# Varying a nanobody against a response regulator receiver domain

The target is a response regulator receiver domain protein from Rhodobacterales.

Target sequence: MRILYLEDEAIIAMETVETLRDMGFEQIDMAYSLPAAEKFVAEALPDIALLDVNLSHGRTSFELGSRLLGEGVPVVFATGYASSSLPADPRATVIEKPVTPAALERALNSAACASEG

Starting nanobody, numbered sequentially along the chain: QVQLVESGGGLVQAGGSLRLSCAASGFTFSTHAMAWYRQAPGKQRELVAAISRGSRTLYADFVKGRFTISRGNAKNTVYLQMNSLSVEDTAVYYCATFVIDSGGEPHPYWGQGTQVTVSS

All structures and binding effects here are computed predictions, not measurements.

## 1. Ala50 to Val

The nanobody's Ala50, in CDR2, only grazes target Met14. What does Ala50 to Val do to the predicted strength of the complex?

Result: It strengthens it, and this mutant becomes the working design. Val50 rests against target Ala10 and Met14. The added hydrophobic packing probably outweighs the loss of packing by nanobody Arg56 against target Glu18 and by Leu58 against target Met14.

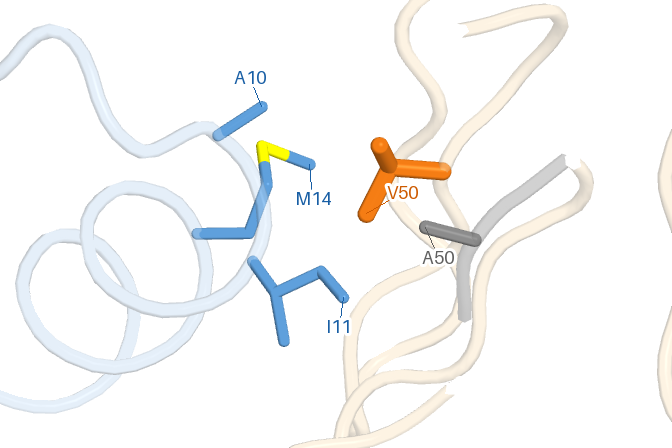
Ala50 to Val, with the old side chain gray, the new one orange, and target Ala10, Ile11 and Met14 blue. Only one of the repeated predictions is pictured each time, with dashes for its possible hydrogen bonds; the text goes by what most predictions agree on, which may be fewer bonds.

## 2. Arg53 to Lys

Arg53 in CDR2 forms salt bridges with target Glu15 and Asp22, hydrogen-bonds to the Glu15 backbone and leans on Glu18. Would lysine tighten or loosen the modelled grip?

Result: Loosen it, so Arg53 stays. The mutant cannot be placed reliably on the target. Lysine keeps the charge, which suggests that arginine's reach and forked tip matter too.

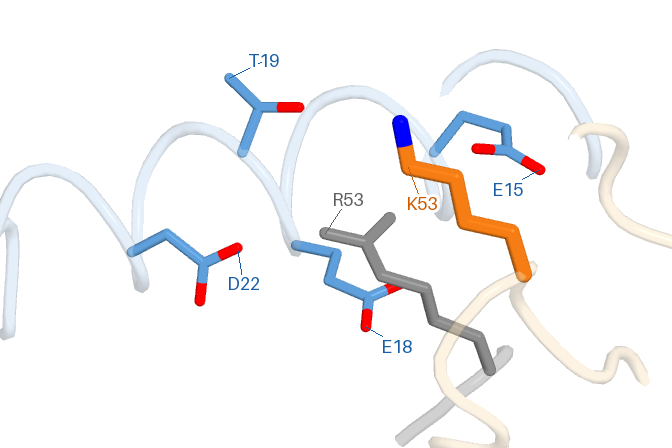
Arg53 to Lys, with target Glu15, Glu18 and Asp22.

## 3. Ser52 to Asn

Ser52 in CDR2 touches target Met14 and Glu18, hydrogen-bonding to the latter. Relative to the working design, would asparagine be expected to raise or lower binding?

Result: Neither, most likely, and Ser52 stays. Asn52 keeps the Glu18 hydrogen bond and adds one to the Met14 backbone. Nanobody Arg53 and Leu58 also gain contacts, yet none of this brings a clear advantage.

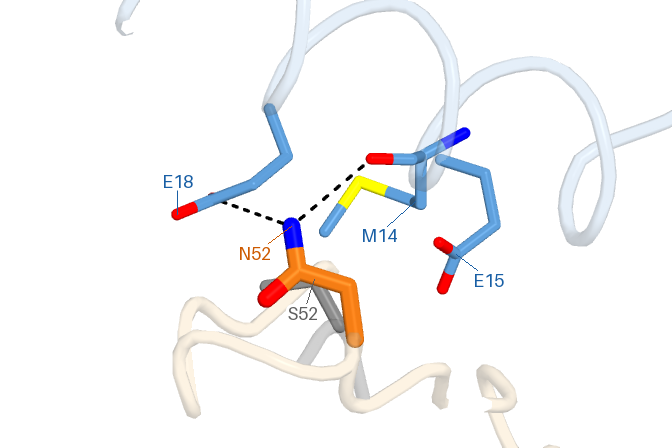
Ser52 to Asn, with target Met14, Glu15 and Glu18.

## 4. Arg53 to Gly

Nanobody Arg53 spans Glu15, Glu18 and Asp22 on the target helix. True or false: Arg53 to Gly strengthens predicted binding?

Result: False; it gets weaker, and Arg53 is kept. Glycine makes no lasting contact, and the missing salt bridges are the likely cost.

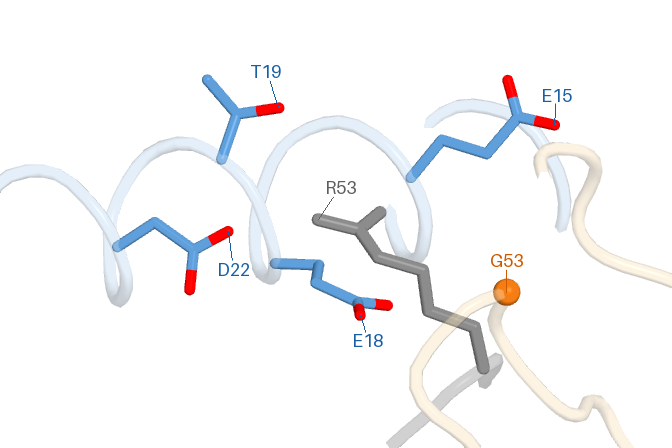
Arg53 to Gly, with target Glu15, Glu18 and Asp22.

## 5. Ala35 to Ser

Ala35 in CDR1 sits against target Ile11. What does serine here do to the computed strength of the complex?

Result: It weakens it greatly, so Ala35 stays. No dependable bound structure emerges. One possible reason is the cost of burying a hydroxyl against a hydrophobic side chain.

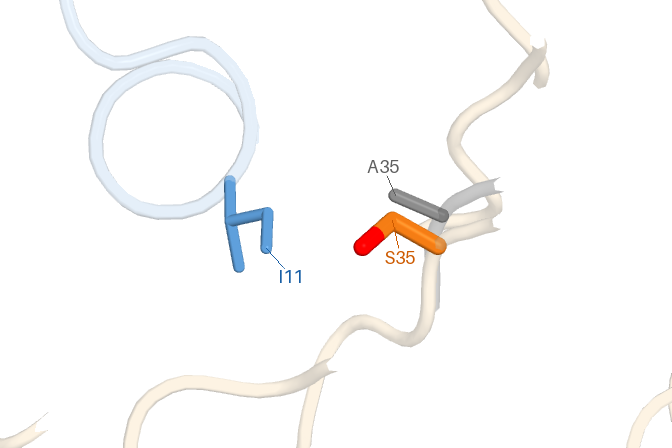
Ala35 to Ser, with target Ile11.

## 6. Pro108 to Phe

Pro108 in CDR3 has no consistent contact with the target. Would phenylalanine tighten or loosen the predicted grip?

Result: Tighten it, and Phe108 joins the working design. Its ring lies against target Glu9, Ile11 and Ile12, probably helping by covering more surface. Nanobody Ile100 also reaches target Pro98, while nanobody Phe98 loses contact with target Glu9.

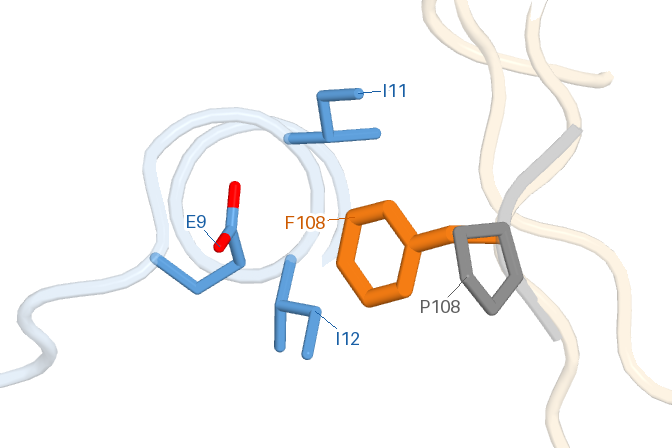
Pro108 to Phe, with target Glu9, Ile11 and Ile12.

## 7. Ala33 to Asn, Ser52 to Lys and Phe98 to Leu

Ala33 in CDR1 touches target Glu15 and hydrogen-bonds to it through its own backbone. Nanobody Ser52 meets target Met14 and Glu18, and Phe98 in CDR3 covers target Ile11 and Ile12. Would these substitutions together be expected to raise or lower binding?

Result: Lower it sharply, and none is kept. The binding position becomes uncertain. Crowding at 33 or 52 is plausible, but no single substitution can be blamed.

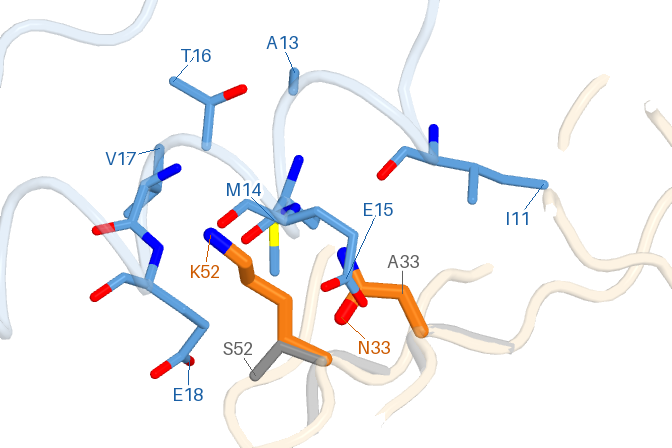
Ser52 to Lys and Ala33 to Asn, overlaid on the earlier design's pose, with target Met14, Glu15 and Glu18.

## 8. Phe108 to Arg

Nanobody Phe108 contacts target Glu9, Ile11 and Ile12. True or false: arginine here strengthens modelled binding?

Result: False; it is essentially unchanged, and Phe108 stays. Arg108 forms a salt bridge with target Glu9, which nanobody Phe98 also touches again. The charge pairing seems to offset the lost ring packing.

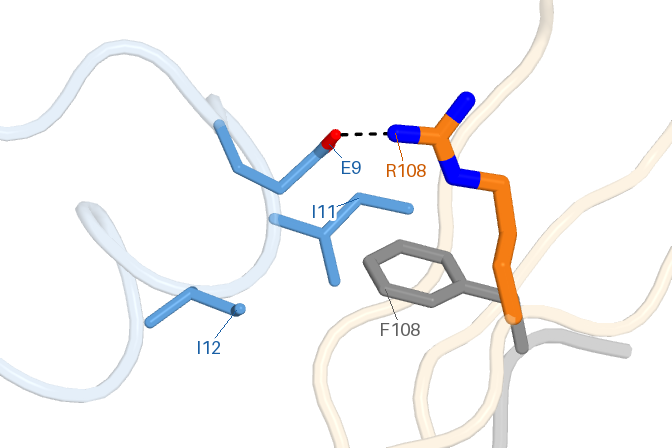
Phe108 to Arg, with target Glu9, Ile11 and Ile12.

## 9. Ala33 to Gln

Nanobody Ala33 holds target Glu15 through packing and a backbone hydrogen bond. What does glutamine do to the predicted strength of the complex?

Result: It weakens it, so Ala33 remains. Gln33 touches target Ile11 and gives up both Glu15 contacts. The longer side chain may prevent the backbone's close approach.

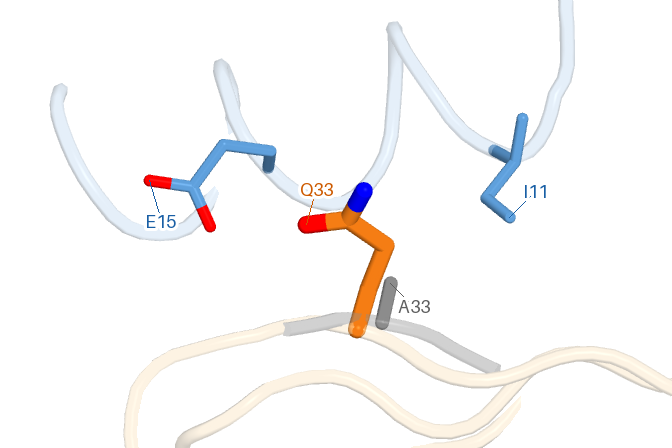
Ala33 to Gln, with target Ile11 and Glu15.

## 10. Arg56 to Gly, Phe98 to Tyr and Phe108 to Leu

Arg56 in CDR2 forms a salt bridge with target Glu18 and lies against the target's like-charged Arg21. Both nanobody phenylalanines cover target Ile11 and Ile12. Would this trio tighten or loosen the computed grip?

Result: Loosen it, and the working design stands. Tyr98 contacts target Glu9 and both isoleucines, but Gly56 and Leu108 only skim the target. The lost salt bridge and thinner packing could each contribute.

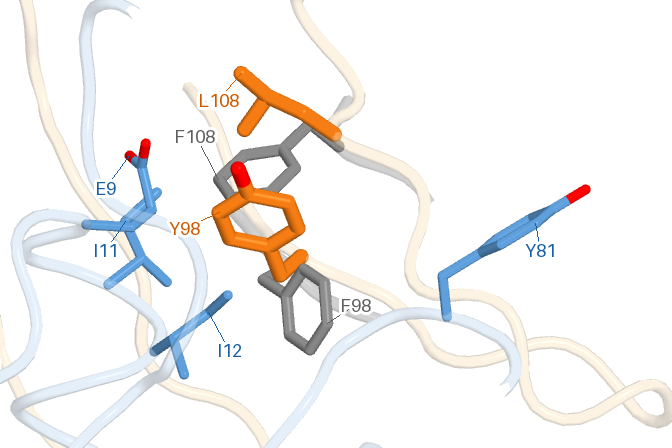
Phe98 to Tyr and Phe108 to Leu, with target Glu9, Ile11 and Ile12.

## 11. Arg53 to Lys, alongside Phe108

With Phe108 in place, nanobody Arg53 still pairs with target Glu15 and Asp22 and touches Glu18. Relative to this working design, would lysine be expected to raise or lower binding?

Result: Lower it by a wide margin, so Arg53 stays. Again no trustworthy bound arrangement appears, supporting the idea that positive charge alone is insufficient here.

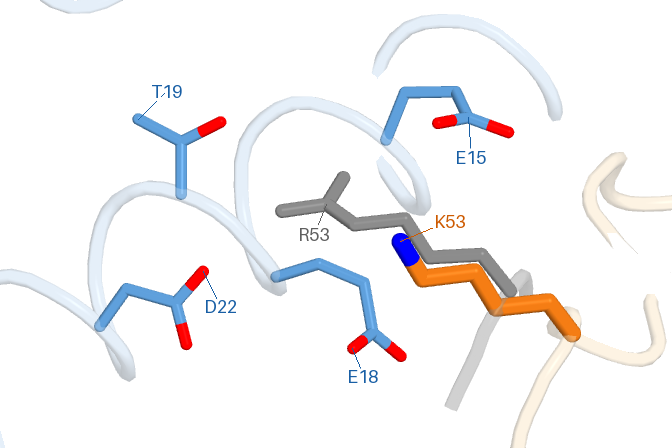
Arg53 to Lys, with target Glu15, Glu18, Thr19 and Asp22.

## 12. Ala33 to Tyr, Phe98 to Trp and Pro106 to Ala

In the nanobody, Ala33 meets target Glu15, Phe98 covers target Ile11 and Ile12, and CDR3's Pro106 rests on target Tyr81. True or false: this combination strengthens predicted binding?

Result: False; it gets much weaker, and the mutant is dropped. Its contacts are too uncertain to read. The larger rings might not fit against the helix, though the three effects cannot be separated.

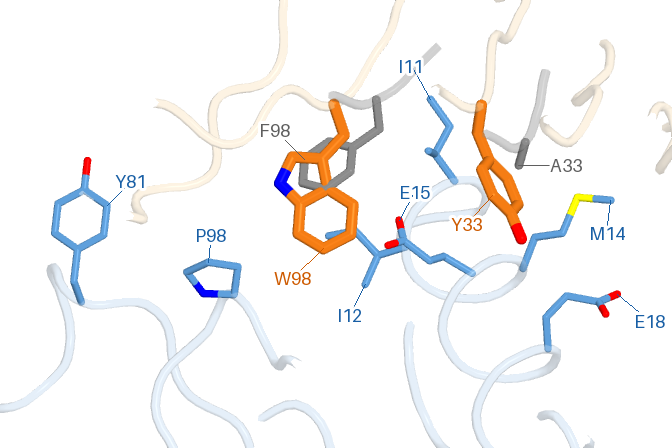
Ala33 to Tyr and Phe98 to Trp, with target Ile11, Ile12 and Glu15.

## 13. Ala33 to Gly, Pro106 to Asn and Phe108 to Tyr

These nanobody positions touch, respectively, target Glu15, Tyr81 and the patch of Glu9, Ile11 and Ile12. What do the substitutions do to the modelled strength of the complex?

Result: They weaken it and are set aside. Tyr108 hydrogen-bonds to target Glu9 but leaves Ile12, Gly33 only brushes target Ile11, and Asn106 finds no stable partner. Nanobody Tyr37 loses its hydrogen bond to target Glu9, and Ile100 its contact with target Pro98. These losses probably outweigh the new bond.

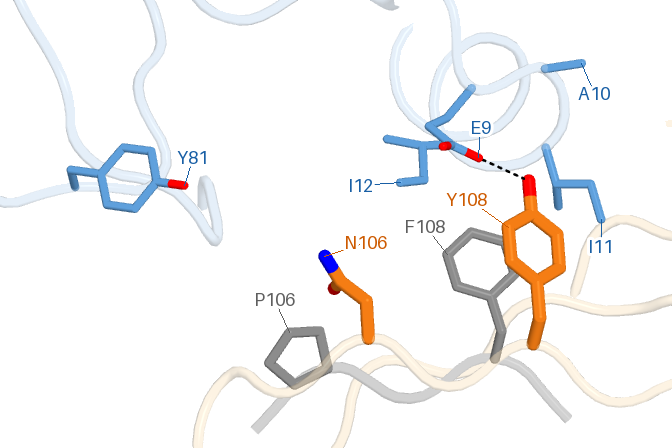
Phe108 to Tyr and Pro106 to Asn, with target Glu9, Ile11, Ile12 and Tyr81.

## 14. Thr97 to Ile

Thr97 in CDR3 makes only glancing contact with target Ile11. Would isoleucine tighten or loosen the predicted grip?

Result: Loosen it, so Thr97 stays. Ile97 touches the same residue just as lightly, and the contacts do not explain the decline.

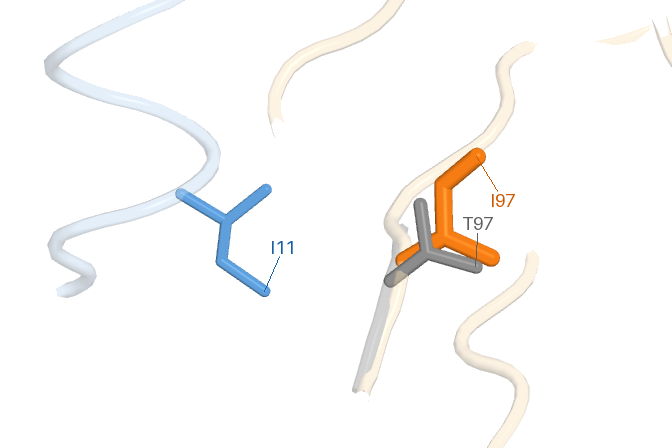
Thr97 to Ile, with target Ile11.

## 15. Phe98 to Arg, Pro106 to Glu and His107 to Ala

In CDR3, Phe98 covers target Ile11 and Ile12, Pro106 touches target Tyr81, and His107 has no regular target partner. Would these substitutions be expected to raise or lower binding?

Result: Raise it greatly, and all three enter the working design. Arg98 forms a salt bridge with target Glu15, which nanobody Arg53 relinquishes. Glu106 lies against target Pro98, while Ala107 remains unengaged. The new charge pair may help, but the gain belongs to the set.

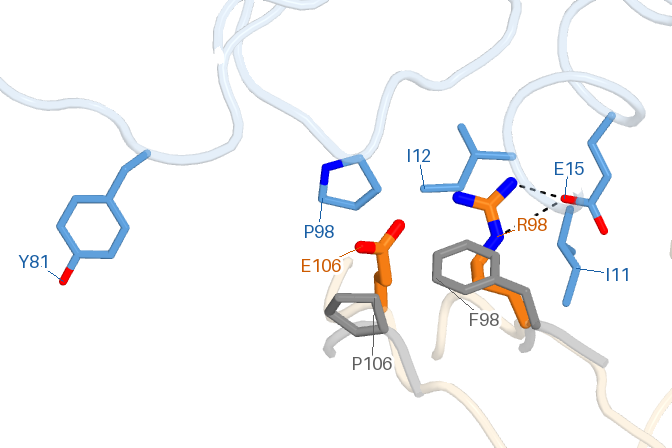
Phe98 to Arg and Pro106 to Glu, with target Ile11, Ile12, Glu15, Tyr81 and Pro98.

## 16. Arg98 to Asn

Nanobody Arg98 pairs with target Glu15. True or false: asparagine here strengthens computed binding?

Result: False; it gets weaker, and Arg98 stays. Asn98 scarcely reaches target Ile11 and Ile12. Elsewhere in the nanobody, Arg53 regains target Glu15 and Leu58 meets target Met14, while Leu47 loses target Ala10. The decline suggests that arginine's length and charge are useful at 98.

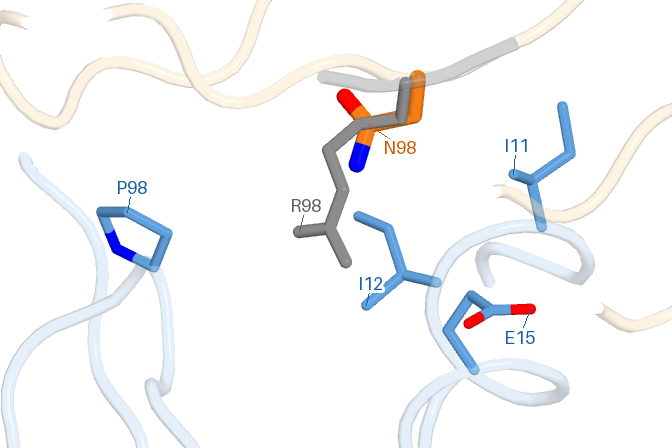
Arg98 to Asn, with target Ile11, Ile12 and Glu15.

## What this target wants from a binder

The best design is mutant 15, carrying Ala50 to Val, Phe98 to Arg, Pro106 to Glu, His107 to Ala and Pro108 to Phe. Its predicted binding is far better than the starting nanobody's, with moderate confidence in the modelled interface.

Final sequence: QVQLVESGGGLVQAGGSLRLSCAASGFTFSTHAMAWYRQAPGKQRELVAVISRGSRTLYADFVKGRFTISRGNAKNTVYLQMNSLSVEDTAVYYCATRVIDSGGEEAFYWGQGTQVTVSS

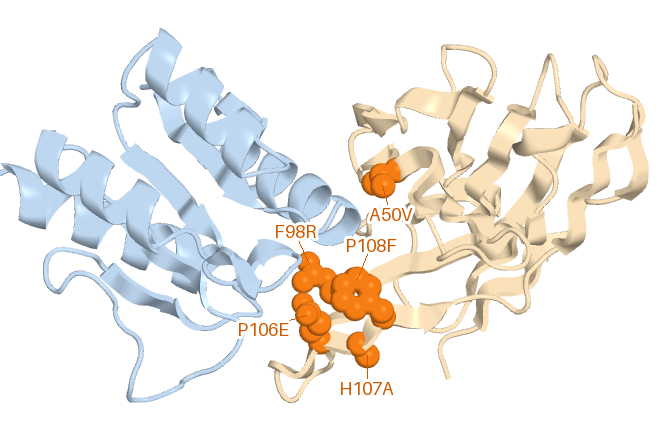
The final complex, with the target pale blue, the nanobody pale orange and side chains that differ from the start as orange spheres.

The predictions favor arginines along the target helix's acidic face: nanobody Arg98 opposite Glu15, Arg56 opposite Glu18 and Arg53 opposite Asp22. Single substitutions support this at 53 and 98, whereas 56 changes only in combination.

For the target's hydrophobic Ala10, Ile11, Ile12 and Met14, they favor nonpolar partners: Ala35, Val50 and Phe108. Arginine does about as well at 108, apparently by engaging target Glu9. Nanobody position 33 prefers alanine among the residues tried, and 52 accepts serine or asparagine, both hydrogen-bonding to target Glu18.

In the nanobody, the predictions argue against lysine or glycine at 53, serine at 35, glutamine at 33, isoleucine at 97 and asparagine at 98.